# Mutating a minibinder against a bacterial Mut7-C RNAse domain-containing protein

The target is a bacterial Mut7-C RNAse domain-containing protein.

Target sequence: MKFAADRMLGKLARWLRLLGYDTIYFNEICNDQFLALAKEGRILLSRNTRLKDKVETERFLFIESDDFRAQLQEVFGKLALTPDPEKFFTRCILCNGALEPVEASNVIENVPDYVLTAHSKFSRCNRCRKVYWPGTHVTRSLDEIERLFATRKST

Starting binder: MEEILKELDELEEQIKKVSKNKDNFRRNLMFLRFQQKLSRIHERVLENSKEEDEEVKKSFKEKALSLIEKGKDFPSQLEAVRVMKEYIKAQQ

Here is the predicted structure of the unmutated complex.
């Protein structure tokens, strides 16, 4: 499942990418170009009420909340999706490219020395070439995912 | 170091239990959580290490880190636990 998000949904788009979903994000796009992406099989995500009233495609989801946590739950709930931990951290949150494994020897110039000594697993975006490693941001992201999608009640 | 060994024993039990859980979402999410927990323990083992042979320390560091970060399954995590326990016990 692939998404396209308009300018009001930047944080939602980054989180969908973090969860492994191909999500195109636009700071600026005209309505006609945005709506055309549904013909490419993308689910359109928008808070634009003018689009809500004019849209004829079923591949449009109006996002009601302005809080990113509620927005994520709205997307997954309305589309009956379950997050897949095997897909987490496989897509670049900045540019939407795929992350590919890369040997540390091939990224020495892109990574601080203290990172190279503390980590053995590196990934690189196949589009913007940004390098990633499993740092503290992974722990914080997993904490958020548990709050959003895991049951808190003990039974 | 006794506290770290107790944490590794508890984590080992959790990894064994979760590896048999039939809920794919929970099992796979916990795998990622265990990676993070193992990484923190690995750092603490190195910070509290009494090992004076730098080659032994480097070998442990690289072996454990590879199992934790590049391992793809629960057996790799259990091996990382075993490797860390052996390193700690060798210093007692």
């Amino acid at each position: 499942m692939k998404f396209a998000a308009d300018r009001m949904l930047g944080k939602l788009a980054r989180w969908l990418r973090l969860l492994g979903y191909d999500t195109i994000y636009f700071n600026e796009i005209c309505n006609d170009q945005f709506l055309a992406l549904a013909k490419e099989g993308r689910i359109l995500l928008s808070r634009n009420t003018r689009l809500k009233d004019k849209v004829e495609t079923e591949r449009f989801l109006f996002i009601e909340s302005d809080d990113f946590r509620a927005q994520l739950q709205e997307v997954f709930g309305k589309l009956a999706l379950t997050p897949d931990p095997e897909k987490f951290f496989t897509r670049c949150i900045l540019c939407n490219g795929a992350l590919e494994p890369v040997e540390a020897s091939n990224v020495i110039e892109n990574v601080p020395d203290y990172v190279l000594t503390a980590h053995s697993k590196f990934s690189r975006c196949n589009r913007c070439r940004k390098v990633y490693w499993p740092g503290t941001h992974v722990t914080r992201s997993l904490d958020e995912i548990e709050r959003l999608f895991a049951t808190r009640k003990s039974t | 170091m006794e506290e770290i060994l107790k944490e590794l024993d508890e984590l080992e039990e959790q990894i064994k239990k979760v590896s048999k859980n039939k809920d794919n979402f929970r099992r796979n999410l916990m795998f990622l959580r265990f990676q993070q927990k193992l990484s923190r323990i690995h750092e603490r083992v190195l910070e509290n290490s009494k090992e004076e042979d730098e080659e032994v320390k480097k070998s442990f560091k690289e072996k454990a880190l590879s199992l934790i970060e590049k391992g793809k399954d629960f057996p790799s995590q259990l091996e990382a636990v075993r490797v860390m326990k052996e390193y700690i016990k060798a210093q007692q």

Every structure and binding effect described here is computed, not measured.

## Round 1: S39Y and K61R

The binder takes S39Y in helix 2 and K61R in helix 3, and predicted affinity increases. S39 had no steady contact, whereas the larger Y39 reaches target H119 and P134. R61 keeps lysine's hydrogen bond to the target backbone at T117 and adds L116, as its branched guanidinium group allows. Binder Q36 also gains hydrogen bonds to the backbone of target P134 and G135. Either mutation could be responsible, and both enter the template, the best design so far.

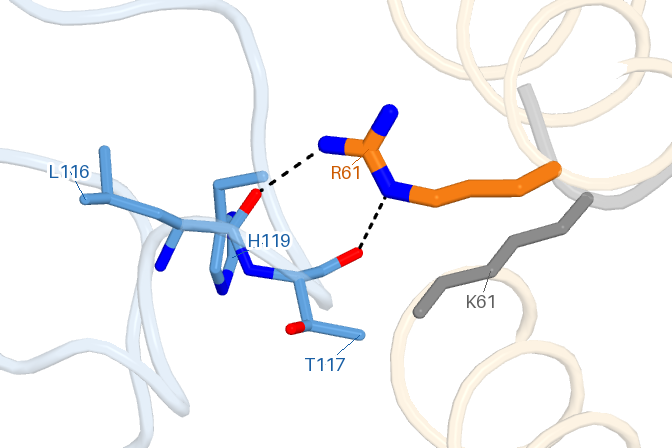
K61R beside target L116, T117 and H119, with the old side chain gray, the new one orange and target residues blue. Here and below, any dashes link polar atoms that lie close in one sampled model; only those that persist from model to model count as bonds in the text.

## Round 2: F25I and R33N

With F25I and R33N in helix 2, the binder is predicted to bind far worse than the template. No reliable complex emerges, so only the old contacts offer clues. F25 lay against target P83, P85, F149 and A150, while R33 formed salt bridges with target D143 and E146. Isoleucine offers less nonpolar surface and asparagine has no charge, so either could hurt. Neither is kept.

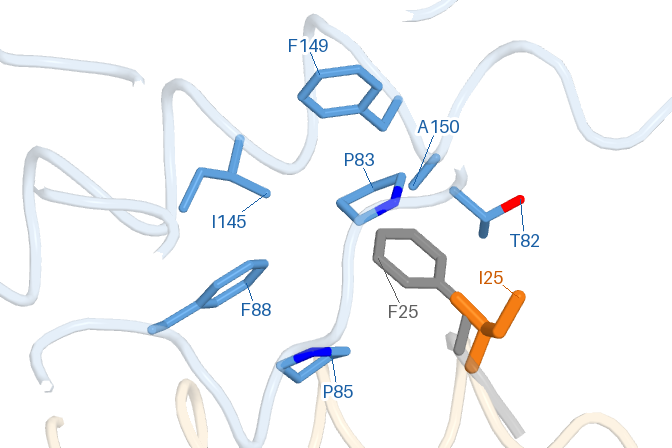
F25I overlaid on the template's pose, near target P83, P85, F149 and A150.

## Round 3: L32K and E43M

L32K and E43M, both in helix 2, decrease predicted affinity sharply. K32 still touches target P85 and L142, and even hydrogen-bonds to the P85 backbone, but placing a charge between nonpolar side chains probably costs more than that bond repays. M43 rests on target A118, as glutamate did. Binder R33 and Q36 also lose contacts, and the template stands.

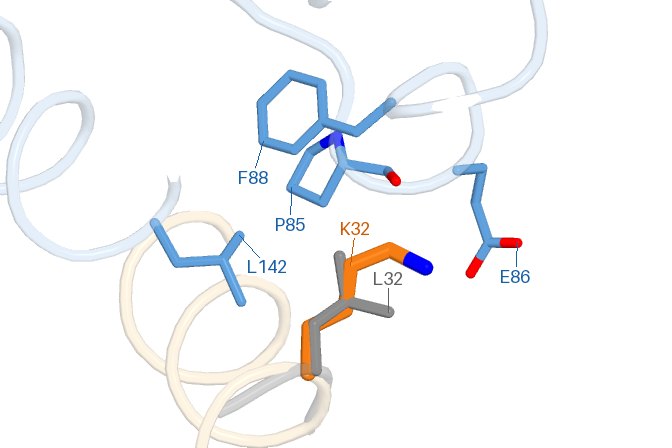
L32K among target P85, E86, F88 and L142.

## Round 4: N28H and R33H

The helix 2 pair N28H and R33H is predicted to bind much more weakly, and is dropped. The variant cannot be placed confidently on the target. N28 had rested on target P85, where a ring may fit poorly. Histidine is also short and mostly neutral, making it an unlikely substitute for R33 opposite the acidic target residues D143 and E146.

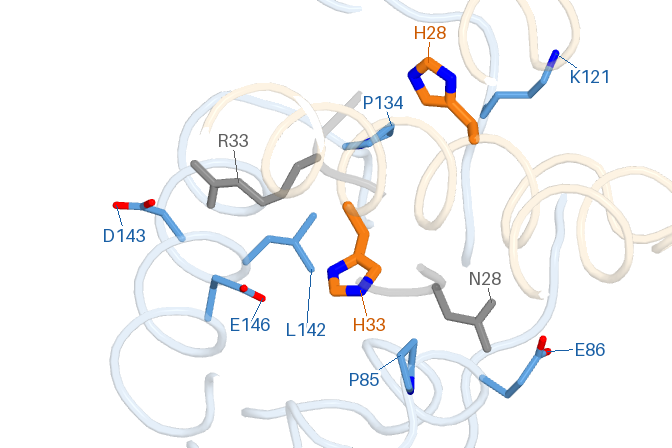
N28H and R33H with target P85, E86, L142, D143 and E146.

## Round 5: M30Y and R33K

M30Y and R33K in helix 2 give a design predicted to bind more tightly. M30 only grazed target E146, but Y30 lies against it and donates a hydrogen bond. K33 gives up arginine's bond to the target L142 backbone, yet still touches that residue and keeps the salt bridges to D143 and E146, suggesting that positive charge is what matters here. Binder R26 gains a hydrogen bond to the backbone of target A150. Both mutations join the template, though their separate contributions are unknown.

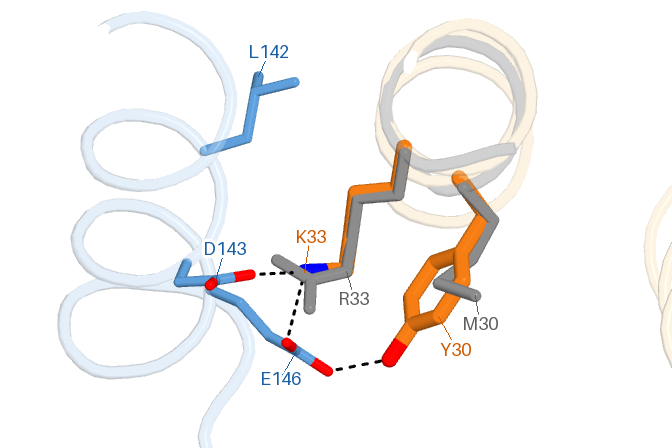
M30Y and R33K facing target L142, D143 and E146.

## Round 6: L65N and K72A

Predicted affinity falls steeply with L65N in helix 3 and K72A in a loop. L65 sat against target A118 and H119, which the polar N65 merely brushes, and binder Q36 loses its hydrogen bonds to target P134, G135 and T139. K72 hardly reached target E86 and A72 has no steady partner, so L65N seems the likelier cause. Both are discarded.

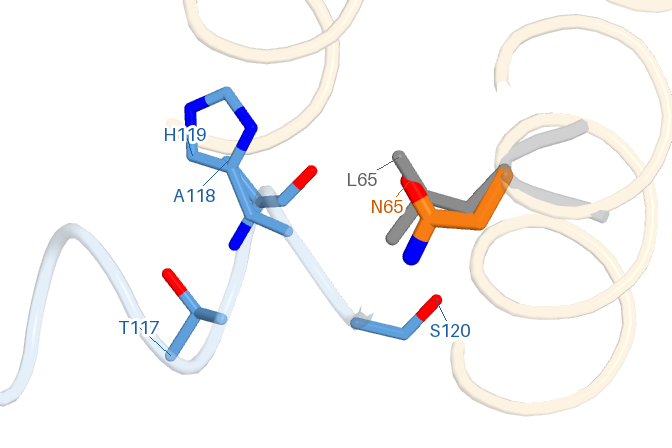
L65N beside target T117, A118, H119 and S120.

## Round 7: L46F and R61K

Combining L46F in helix 2 with the reversion R61K greatly decreases predicted affinity. L46 only skimmed target T117, and the bulkier F46 finds no lasting contact. K61 bonds to the target backbone at T117 but no longer at L116, while binder Q36 lets go of target P134 and G135. Undoing these gains from round 1 may explain the result, and the template stays.

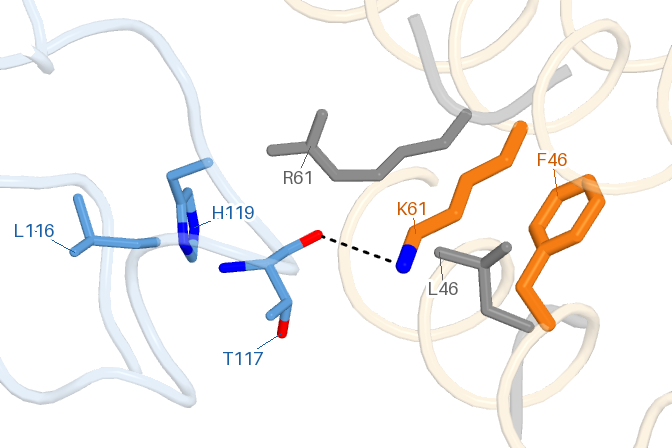
L46F and R61K near target L116, T117 and H119.

## Round 8: N28A and K33V

N28A and K33V shorten side chains in helix 2, and the binder is predicted to bind far worse. Its position on the target becomes uncertain. Alanine offers target P85 less surface, and valine cannot form salt bridges with target D143 and E146. As in rounds 2 and 4, losing the charge at position 33 is a plausible cause, although a second mutation always accompanies it. Neither change carries forward.

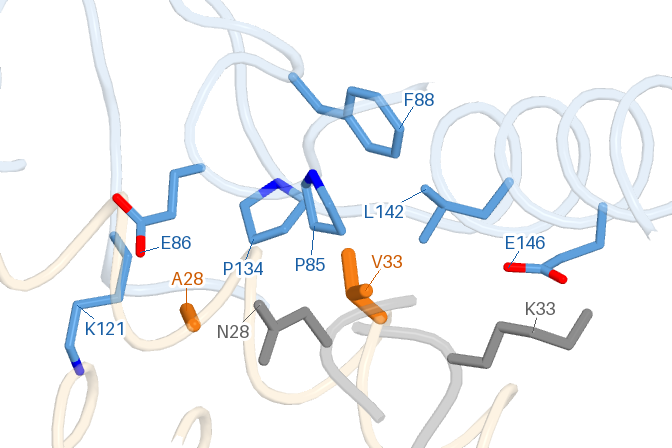
N28A and K33V with target P85, E86, L142 and E146.

## Round 9: N28S and L29K

After N28S and L29K in helix 2, predicted affinity drops markedly, so the template is retained. There is no trustworthy pose to inspect. L29 lay against target E146, which might make lysine look attractive, but nonpolar target residues such as L142 and I145 are also close and may disfavor a charge. Serine could also weaken the contact with target P85.

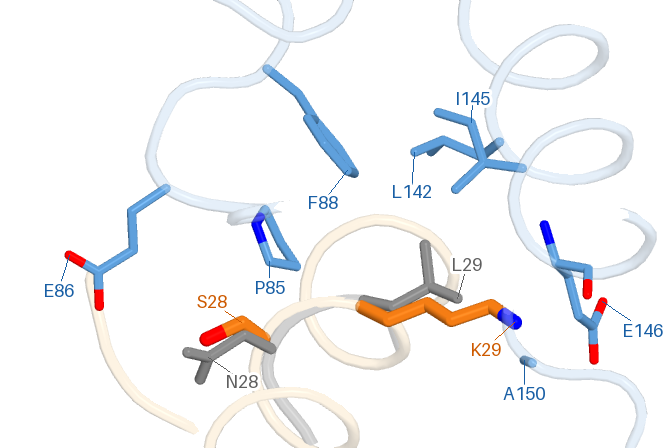
N28S and L29K overlaid on the template's pose, near target P85, L142, I145 and E146.

## Round 10: R26K and L65D

A binder with R26K in helix 2 and L65D in helix 3 is predicted to bind much more weakly. K26 still touches target A150 but loses the backbone hydrogen bond. D65 abandons target A118 and H119, consistent with a small charged group being a poor replacement for leucine's nonpolar surface. Binder Q36 again loses target P134 and G135, and the pair is set aside.

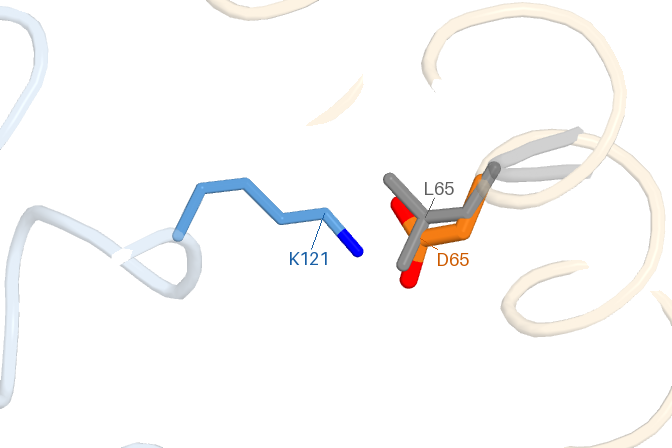
L65D near target K121, with the old binder overlaid on the new pose.

## Round 11: R26Q and E43D

R26Q and E43D, far apart along helix 2, decrease predicted affinity. Q26 loses the bond to target A150 and only grazes A150 and T151, while D43 scarcely reaches target A118. Both side chains are shorter than those they replace, so lost reach is a reasonable explanation. Binder Q36 also slips from target P134 and G135. The template is unchanged.

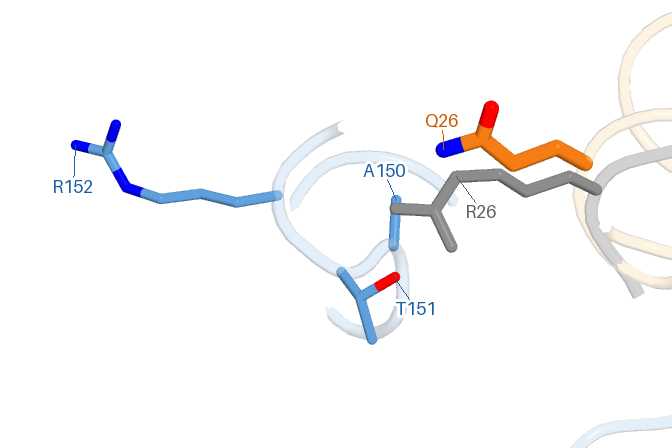
R26Q beside target A150, T151 and R152.

## Round 12: L65F and E69W

With L65F and E69W in helix 3, the design is predicted to bind worse. F65 contacts target S120 and K121 instead of A118 and H119. W69 lies on target K121 and P134, giving up glutamate's hydrogen bonds to S120 and K121. Binder Y39 gains bonds to target H119 and S120, but binder Q36 loses target P134 and G135. The new contacts apparently do not repay the old, and neither mutation stays.

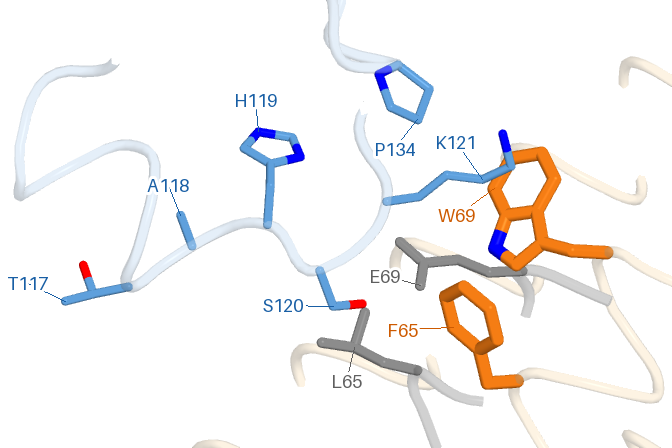
L65F and E69W with target A118, H119, S120, K121 and P134.

## Round 13: L29R and Q36W

L29R and Q36W in helix 2 bring a large decrease in predicted affinity and are rejected. The complex is too uncertain to read. Q36 had hydrogen-bonded to target P134, G135 and T139 while touching V138, an arrangement that a bulky indole probably cannot reproduce. R29, like K29 earlier, puts a charge near nonpolar target residues.

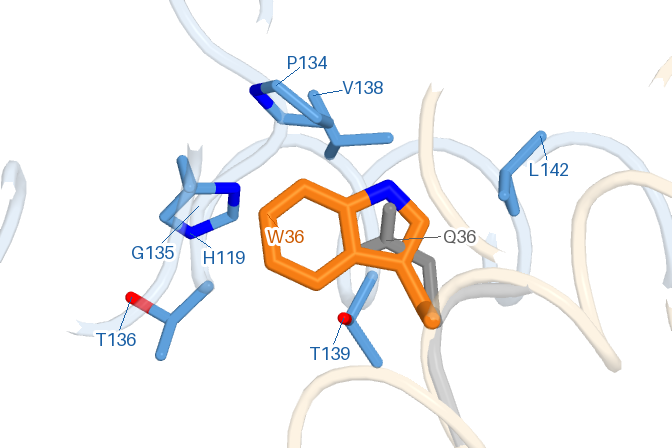
Q36W overlaid on the template's pose, among target P134, G135, V138 and T139.

## Round 14: R26F and Y39N

The variant carrying R26F and Y39N in helix 2 is predicted to bind far more weakly, with no dependable binding mode. Phenylalanine's side chain cannot donate arginine's hydrogen bond to target A150, and asparagine lacks the ring that covered target H119 and P134. Either loss could matter, and the template keeps R26 and Y39.

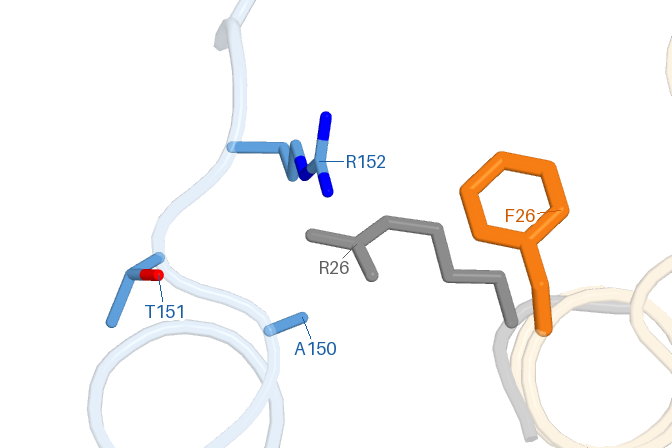
R26F overlaid on the template's pose, beside target A150, T151 and R152.

## Round 15: L29F and R61K

Predicted affinity decreases when L29F in helix 2 accompanies R61K in helix 3. F29 keeps leucine's contact with target E146 and adds F88, L142, I145 and A150. K61 still touches target T117 but loses the backbone bonds to L116 and T117. That loss may outweigh the extra packing, or the ring itself may fit awkwardly. Neither mutation is adopted.

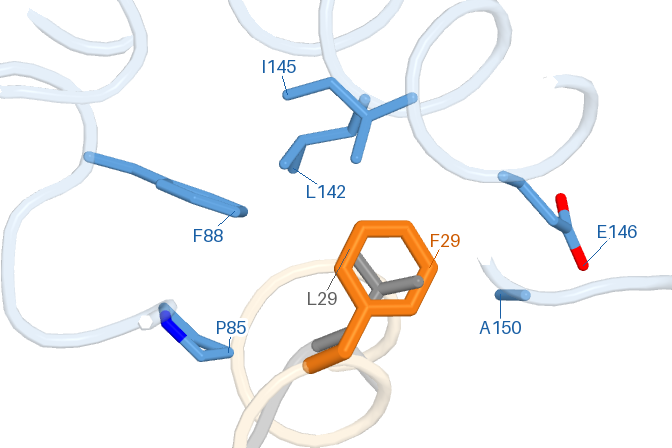
L29F among target F88, L142, I145, E146 and A150.

## Round 16: F25Y and L29F

Pairing F25Y with L29F in helix 2 yields a binder predicted to bind much worse. F29 again packs broadly, but Y25 holds only target P83 and P85, losing F149 and A150. Its hydroxyl may suit this nonpolar patch poorly, or the neighboring rings may crowd each other. Binder R26 and Q36 also lose hydrogen bonds, and the template remains.

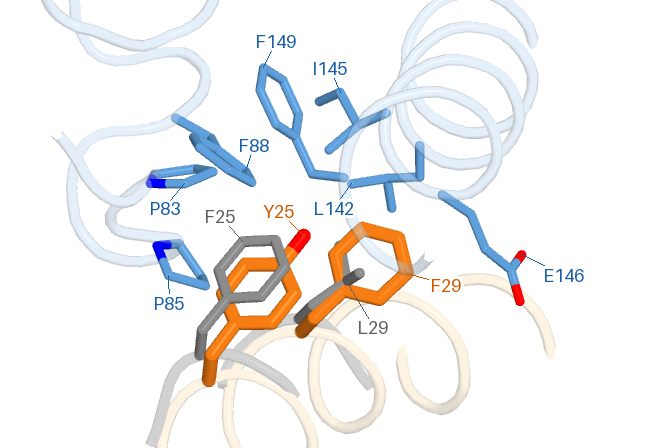
F25Y and L29F with target P83, P85, F88, I145 and F149.

## Round 17: Q36N and R61K

Q36N in helix 2 and R61K in helix 3 lower predicted affinity substantially. The shorter N36 retains target G135, V138 and T139 but misses P134, and K61 misses the target L116 backbone. Binder R26 loses its bond to target A150, although binder L29 picks up target I145 and binder R40 picks up target P134 and G135. These exchanges do not readily explain so large a drop. The pair is not kept.

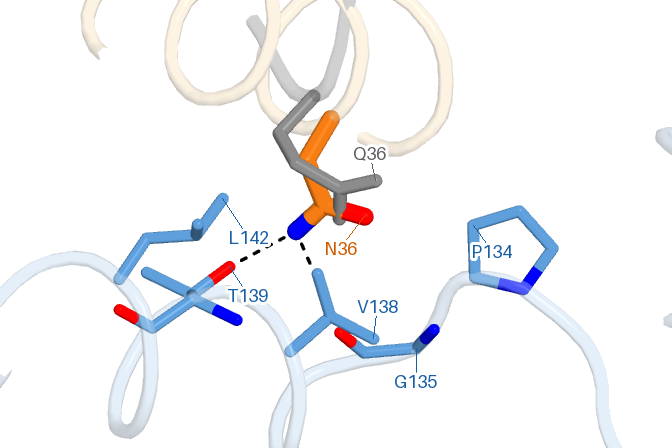
Q36N beside target P134, G135, V138 and T139.

## Round 18: N28Y and L29R

With N28Y and L29R in helix 2, the design is predicted to bind far worse, leaving the template in place. No convincing pose is found. Tyrosine may be too bulky where N28 met target P85, and arginine again replaces the leucine beside target E146 with a charged side chain.

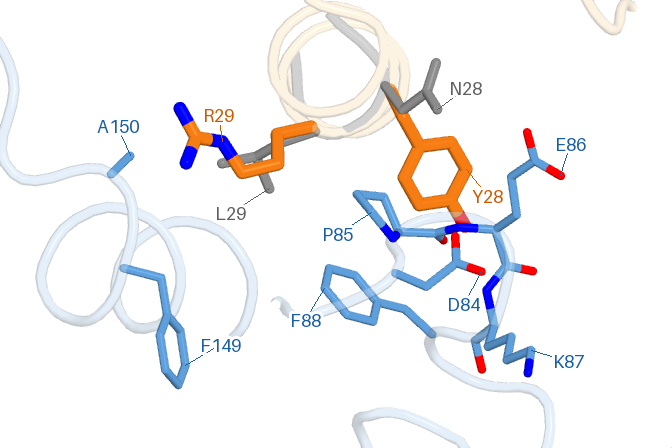
N28Y and L29R overlaid on the template's pose, near target P85, E86, F88 and F149.

## The design with M30Y, R33K, S39Y and K61R

The best design is the template from round 5. Its modelled interface is confident, and it is predicted to bind far more tightly than the starting binder.

Final sequence: MEEILKELDELEEQIKKVSKNKDNFRRNLYFLKFQQKLYRIHERVLENSKEEDEEVKKSFREKALSLIEKGKDFPSQLEAVRVMKEYIKAQQ

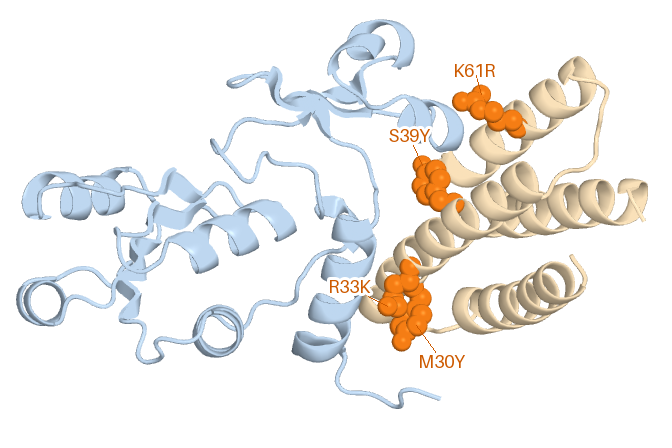
The final complex, with the target pale blue, the binder pale orange and side chains that differ from the start as orange spheres.

## What this target wants from a binder

Mutations always came in pairs, so preferences at single positions are inferences. On binder helix 2, the predictions favor nonpolar F25, L29 and L32 along the target surface spanning P85, L142 and F149, with N28 retained beside P85. They favor a positive charge at binder position 33 opposite target D143 and E146, with binder Y30 also bonding to E146. Binder Y39 and L65 supply a ring and an aliphatic side chain around target H119, and binder E43 reaches target A118.

The predictions also favor polar side chains long enough to reach the target's exposed backbone: binder R26 to target A150, Q36 to P134 and G135, R61 to L116 and T117, and E69 to S120 and K121. They argue against shortening these side chains or replacing them with rings, neutralizing position 33, putting positive charge at 29 or 32, and making 65 small and polar.